# Design review of a nanobody against an ASCH domain protein

The target is an ASCH domain-containing protein from Hyphomicrobiales, possibly one domain of a longer chain.

Target sequence: MDDLPKLALSIRQPWAWAILHAGKPVENRSWSTNLRGPICIHAAKGMTMAEYAETRQFVWSLGIKDIPAFDAIRRGGIIGVADLVDVVTHHPSPWFFGPYGFVLANPRAVPFISVKGALGLFDWRKNLEISPC

Starting nanobody: QGQLVESGGGLVQPGGSLRLSCADAGDISGISLMAWYRQAPGKERELVARITSLGNKYYADFVKGRFTISRDNAKSTLYLQMNSLKPEDTAMYYCARYDLIDGYITGTYWGQGTRVTVSA

The site on the target includes a loop from H90 to P99, a helical face bearing E54, F58 and S61, and a patch formed by R12, W15, E27 and R29. Numbering is sequential along each chain and follows no antibody scheme.

All structures and binding outcomes here are predicted, not measured. Each trial is compared with the baseline, the best design up to that point.

Trial 1. N56L replaces a CDR2 asparagine that hydrogen-bonds to target H90 and rests against H90 and F96. Predicted affinity is lower. Leucine touches the same residues but cannot form the hydrogen bond, which suggests that a polar group is useful here.

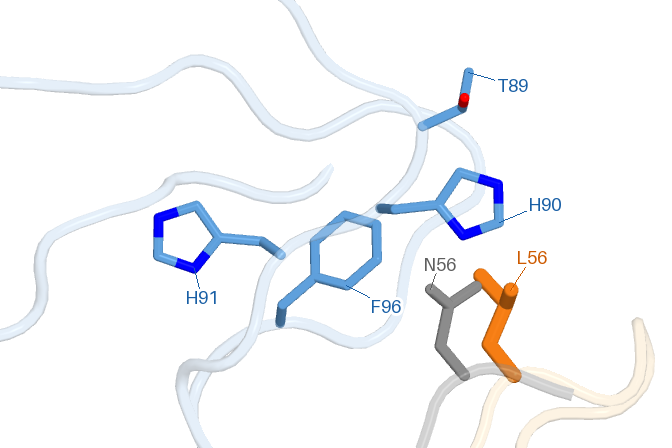
N56L is shown near target H90 and F96, with the old side chain gray, the new one orange and target residues blue. The close-ups each come from a single predicted structure, whose polar contacts are dashed; the description keeps to bonds found in a majority of the models.

Trial 2. Y104F alters a CDR3 tyrosine that lies against target R12 and W15 and hydrogen-bonds to E27, R29 and the R12 backbone. The result is lower predicted affinity. The ring still packs, but the hydroxyl's bonds are gone, and a new bond from binder D102 to target S30 apparently does not compensate.

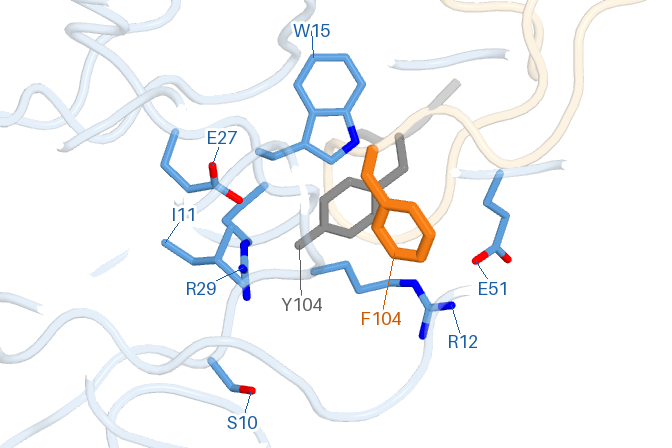
Y104F is shown among target R12, W15, E27 and R29.

Trial 3. T52M changes a CDR2 threonine in contact with target F97. Predicted affinity falls. Methionine still meets F97 and binder D102 gains a bond to target S30, but binder Y37 loses its bond to target S61 and binder N56 leaves target F96. The longer side chain may disturb the surrounding fit.

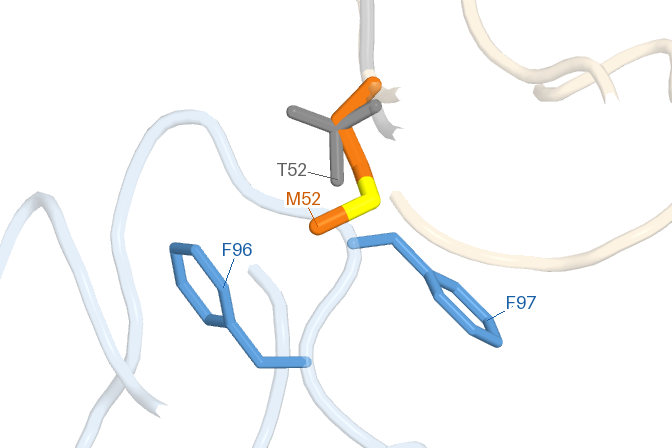
T52M is shown beside target F96 and F97.

Trial 4. N56G and L100E together replace the asparagine at target H90 and F96 and a CDR3 leucine against target F97. Predicted affinity is far lower. Both new residues only graze the target, and the nanobody shifts, gaining some CDR2 packing but losing framework contacts with target S61 and K65. Lost packing or a charge beside an aromatic ring could be responsible, but the two substitutions cannot be separated.

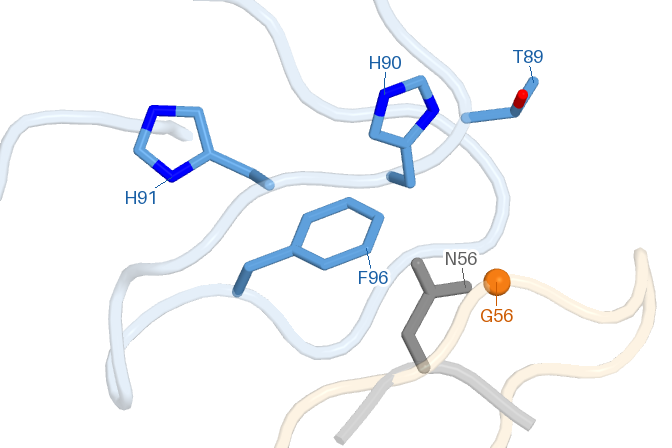
N56G is shown near target T89, H90, H91 and F96.

Trial 5. I105Q exchanges a CDR3 isoleucine nestled among target W15, F58 and F97. Predicted affinity drops sharply, and the nanobody can no longer be placed reliably. This aromatic cluster probably needs a hydrophobic partner and accommodates a polar amide poorly.

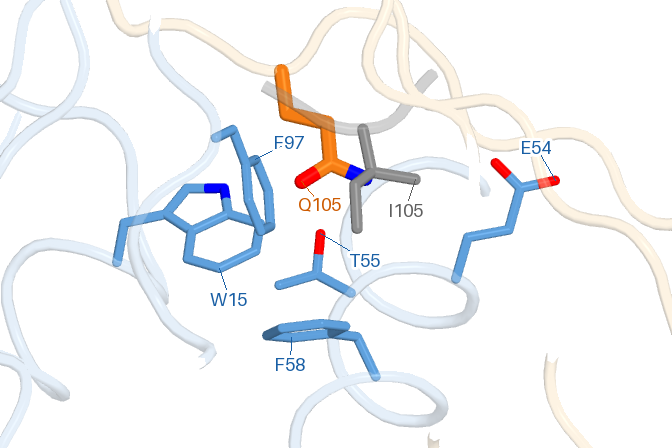
I105Q is shown with target W15, F58 and F97.

Trial 6. Y58D replaces a CDR2 tyrosine that rests on target P94. This variant has lower predicted affinity. Aspartate only brushes target H90 and H91 in a shifted pose, which adds contacts along that loop but gives up those with target S61 and K65. Losing the ring against proline likely loosens the original placement.

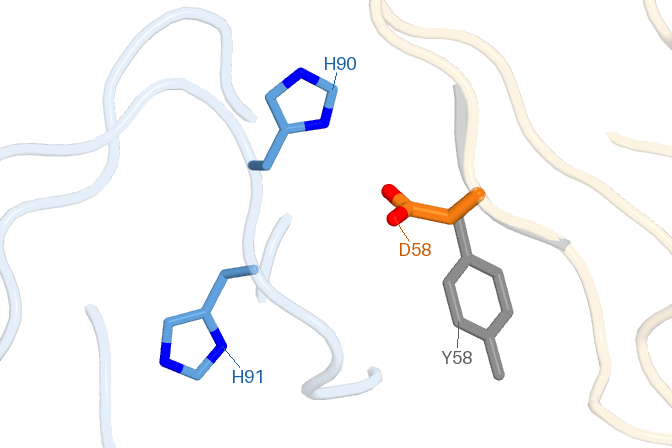
Y58D is shown near target H90 and H91, with the old binder laid onto the new pose.

Trial 7. D102H changes a CDR3 aspartate at the fringe of target N28 and S30. Predicted affinity is about the same, and the baseline stands. Histidine is equally peripheral, which may explain the tolerance, although binder Y104 loses its bond to target E27.

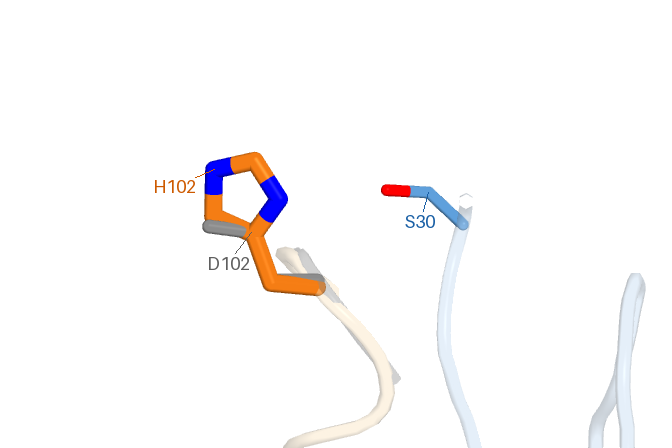
D102H is shown beside target S30.

Trial 8. L33P and D102N replace a CDR1 leucine touching target F97 and that same peripheral aspartate. Predicted affinity is higher, and both enter the baseline. Proline keeps the F97 contact, while asparagine stays marginal. Binder L47, in the framework, gains a backbone-to-backbone bond with target S61 and packs against L62, as binder Y37 loses its S61 bond. Binder Y98 moves from target F58 to F97. A reseated interface may explain the gain, though this trial cannot credit either substitution alone.

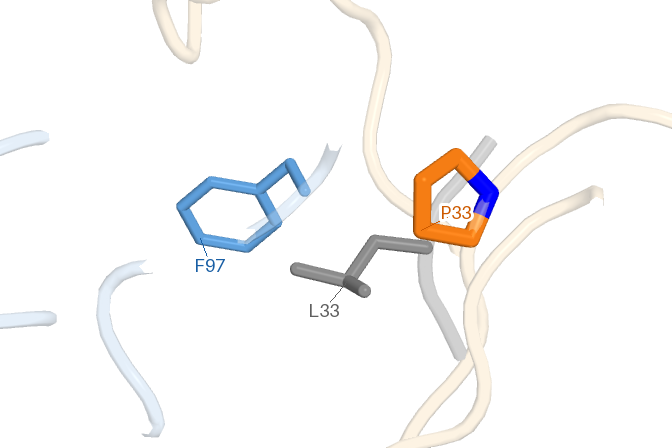
L33P is shown against target F97.

Trial 9. N56S revisits the asparagine, which in this baseline touches target H90 and F96 without a hydrogen bond. Predicted affinity is essentially unchanged, so asparagine stays. Serine retains the packing and bonds to the backbone of target H91, suggesting that another small polar residue can serve here.

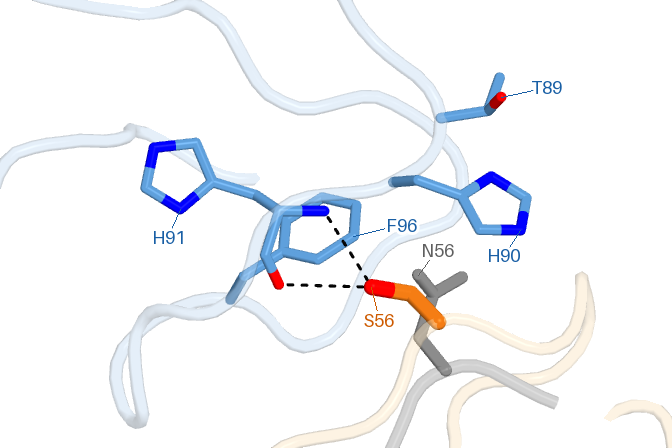
N56S is shown with target H90, H91 and F96.

Trial 10. Y58F removes the hydroxyl from the tyrosine on target P94. Predicted affinity is much lower. The ring remains on P94, but binder R50 loses bonds to the backbone of target S93 and F96, and binder L47 parts from target L62. The hydroxyl may support this arrangement indirectly, since it has no identified bond to the target itself.

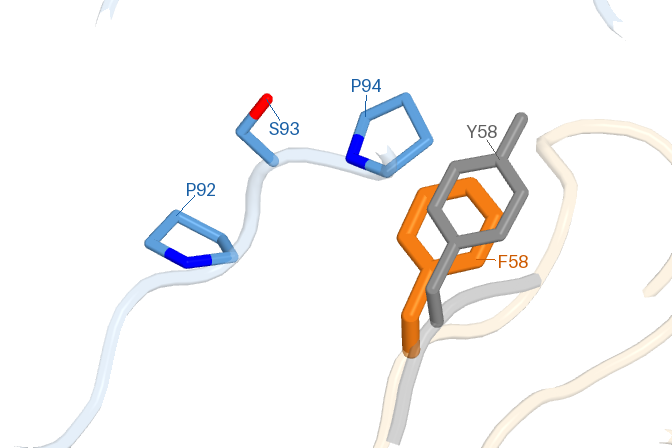
Y58F is shown near target P92, S93 and P94.

Trial 11. K57I replaces a CDR2 lysine with no consistent target contact. Predicted affinity rises, and the substitution joins the baseline. Isoleucine only skims target P92, so the contacts do not explain the gain.

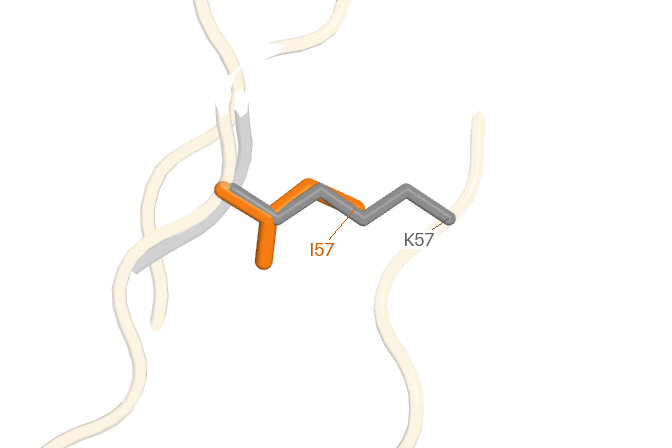
K57I is shown with no target residue close enough to draw.

Trial 12. P33L returns the proline against target F97 to leucine, leaving binder N102 and I57 in place. Predicted affinity is far lower. Leucine still reaches F97, but binder L47 loses its bond to target S61 and its packing with L62, and binder Y98 leaves target F97. These contacts appeared in trial 8, so the reversal points to proline as their source, perhaps through its compact, rigid shape.

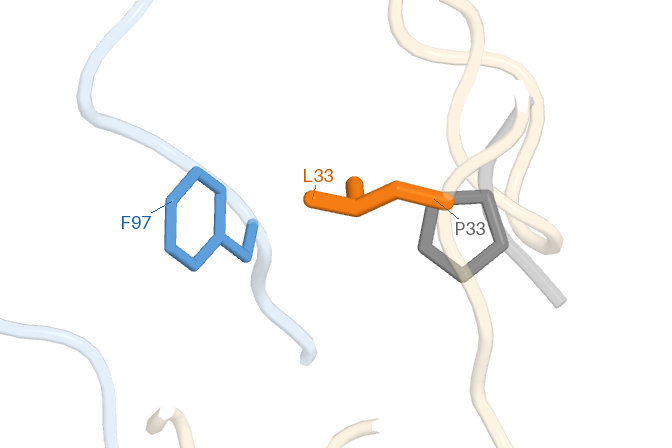
P33L is shown against target F97.

Trial 13. T106K changes a CDR3 threonine that scarcely reaches target E54. Predicted affinity holds steady, and threonine is retained. Lysine forms no salt bridge and remains just as marginal, so its charge probably adds little here.

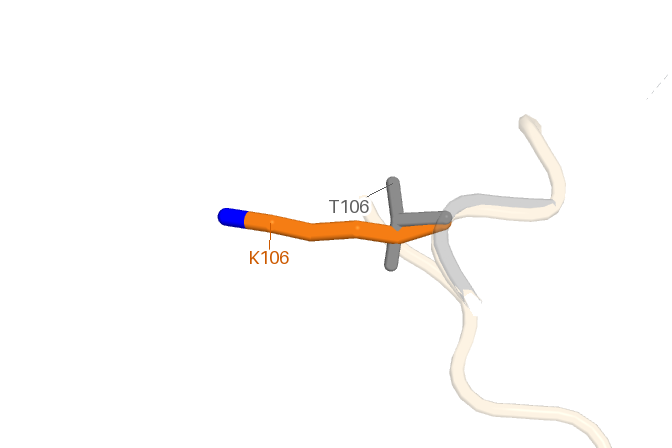
T106K is shown with no target residue within drawing range.

Trial 14. R50G and T108D are made together. The CDR2 arginine lies against target F97 and bonds to the backbone of S93, P94 and F96, while the CDR3 threonine bonds to target E54 through both backbone and side chain. Predicted affinity falls steeply, and no reliable pose emerges. Removing the arginine's network and placing an acid near E54 are both plausible causes, and neither is tested alone.

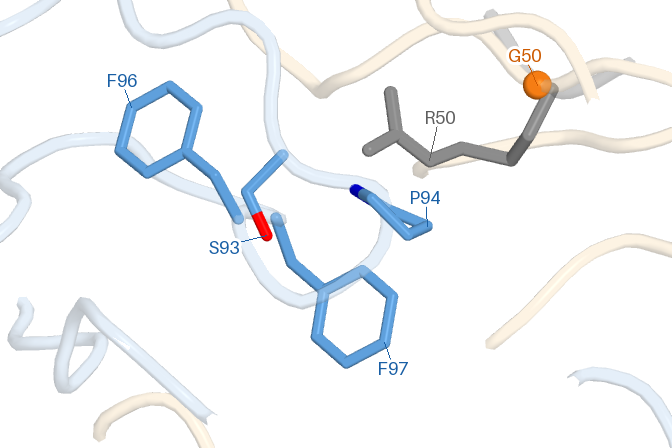
R50G is shown with target S93, P94, F96 and F97.

Trial 15. Y104F is repeated on the current baseline, where the tyrosine still bonds to target R12, E27 and R29 and rests against R12 and W15. This time predicted affinity is far lower. Phenylalanine keeps the packing and also reaches target E51, while binder L47 loses packing with target S61. The missing hydroxyl bonds are again the likely cause.

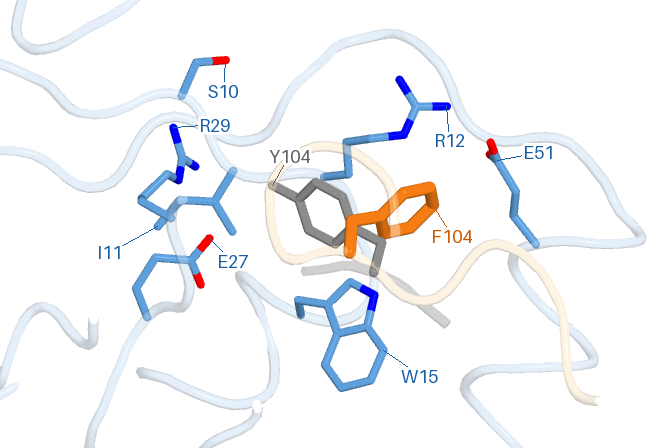
Y104F is shown among target R12, W15, E27, R29 and E51.

Trial 16. G107R replaces a CDR3 glycine in glancing contact with target E54. Predicted affinity is higher, making this the new baseline. Arginine also only grazes E54, and binder L47 loses packing with target S61, so direct contacts offer no explanation. Longer-range attraction to the glutamate is one possibility.

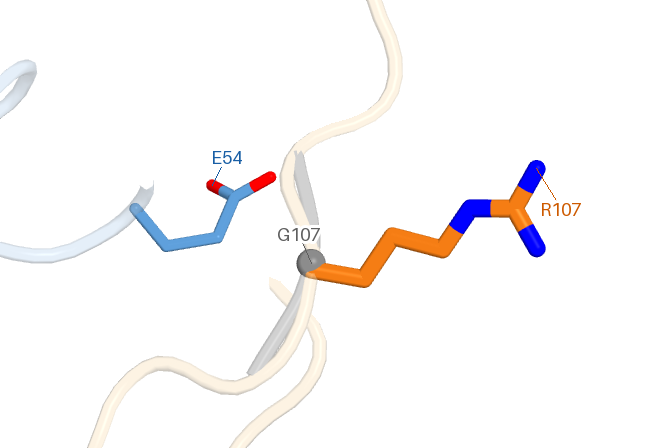
G107R is shown near target E54.

Trial 17. R107K swaps that arginine, at the edge of target E54, for lysine. There is no appreciable change in predicted affinity, and arginine stays. Lysine makes similarly faint contact, consistent with positive charge mattering more than exact shape.

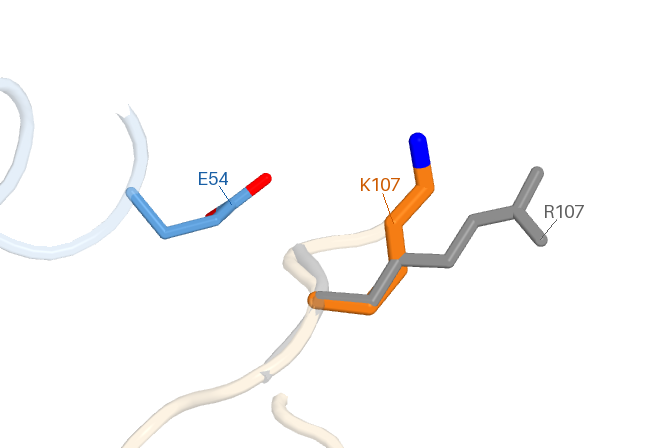
R107K is shown near target E54.

Trial 18. Y98H alters a CDR3 tyrosine that leans on target F97. Predicted affinity is about level, leaving the baseline as it is. Histidine makes no lasting target contact, which suggests that this packing contributes little.

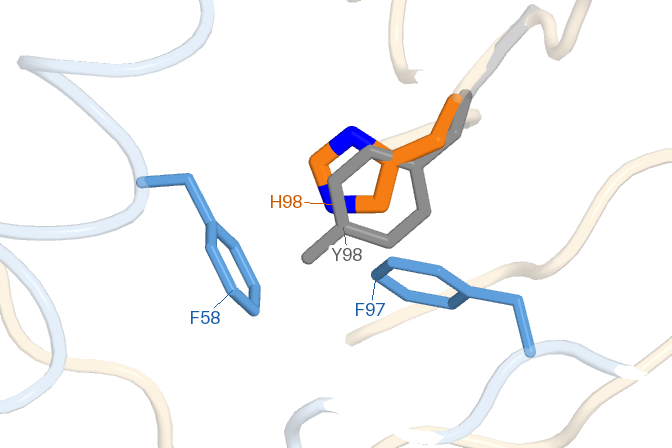
Y98H is shown with target F58 and F97.

The best design is that of trial 16, carrying L33P, K57I, D102N and G107R. Its predicted affinity is far higher than the starting nanobody's, and its interface is modelled with confidence.

Final sequence: QGQLVESGGGLVQPGGSLRLSCADAGDISGISPMAWYRQAPGKERELVARITSLGNIYYADFVKGRFTISRDNAKSTLYLQMNSLKPEDTAMYYCARYDLINGYITRTYWGQGTRVTVSA

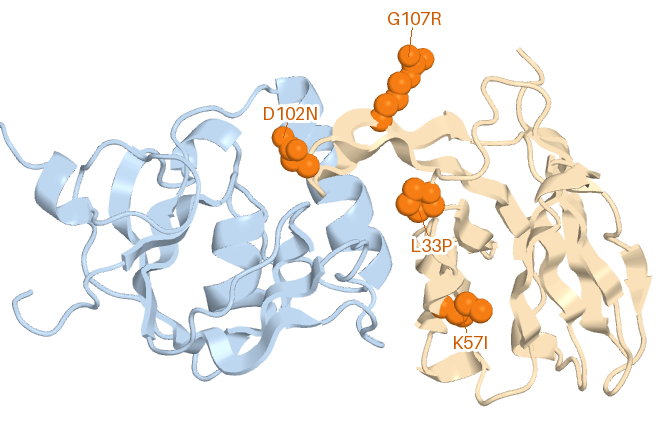
The final complex is shown with the target pale blue, the binder pale orange and the side chains that differ from the start as orange spheres.

The predictions favor a binder that surrounds target F97 with nonpolar surface and makes specific hydrogen bonds nearby. On the binder, that means hydrophobic isoleucine at 105, proline at 33, and tyrosines with their hydroxyls at 104 and 58. Position 52 does better with threonine than methionine, and 56 suits a small polar residue such as asparagine or serine. Binder R50, L100 and T108 appear worth keeping, though each is changed only as part of a pair.

The predictions also favor isoleucine at binder position 57 and a positive charge at 107, without a clear basis in contacts, while 98, 102 and 106 tolerate the substitutions tried. They disfavor putting a polar group into the target's aromatic cluster, exchanging binder Y58 or Y104 for phenylalanine, and making changes that pull the framework away from the target helix at S61 and L62.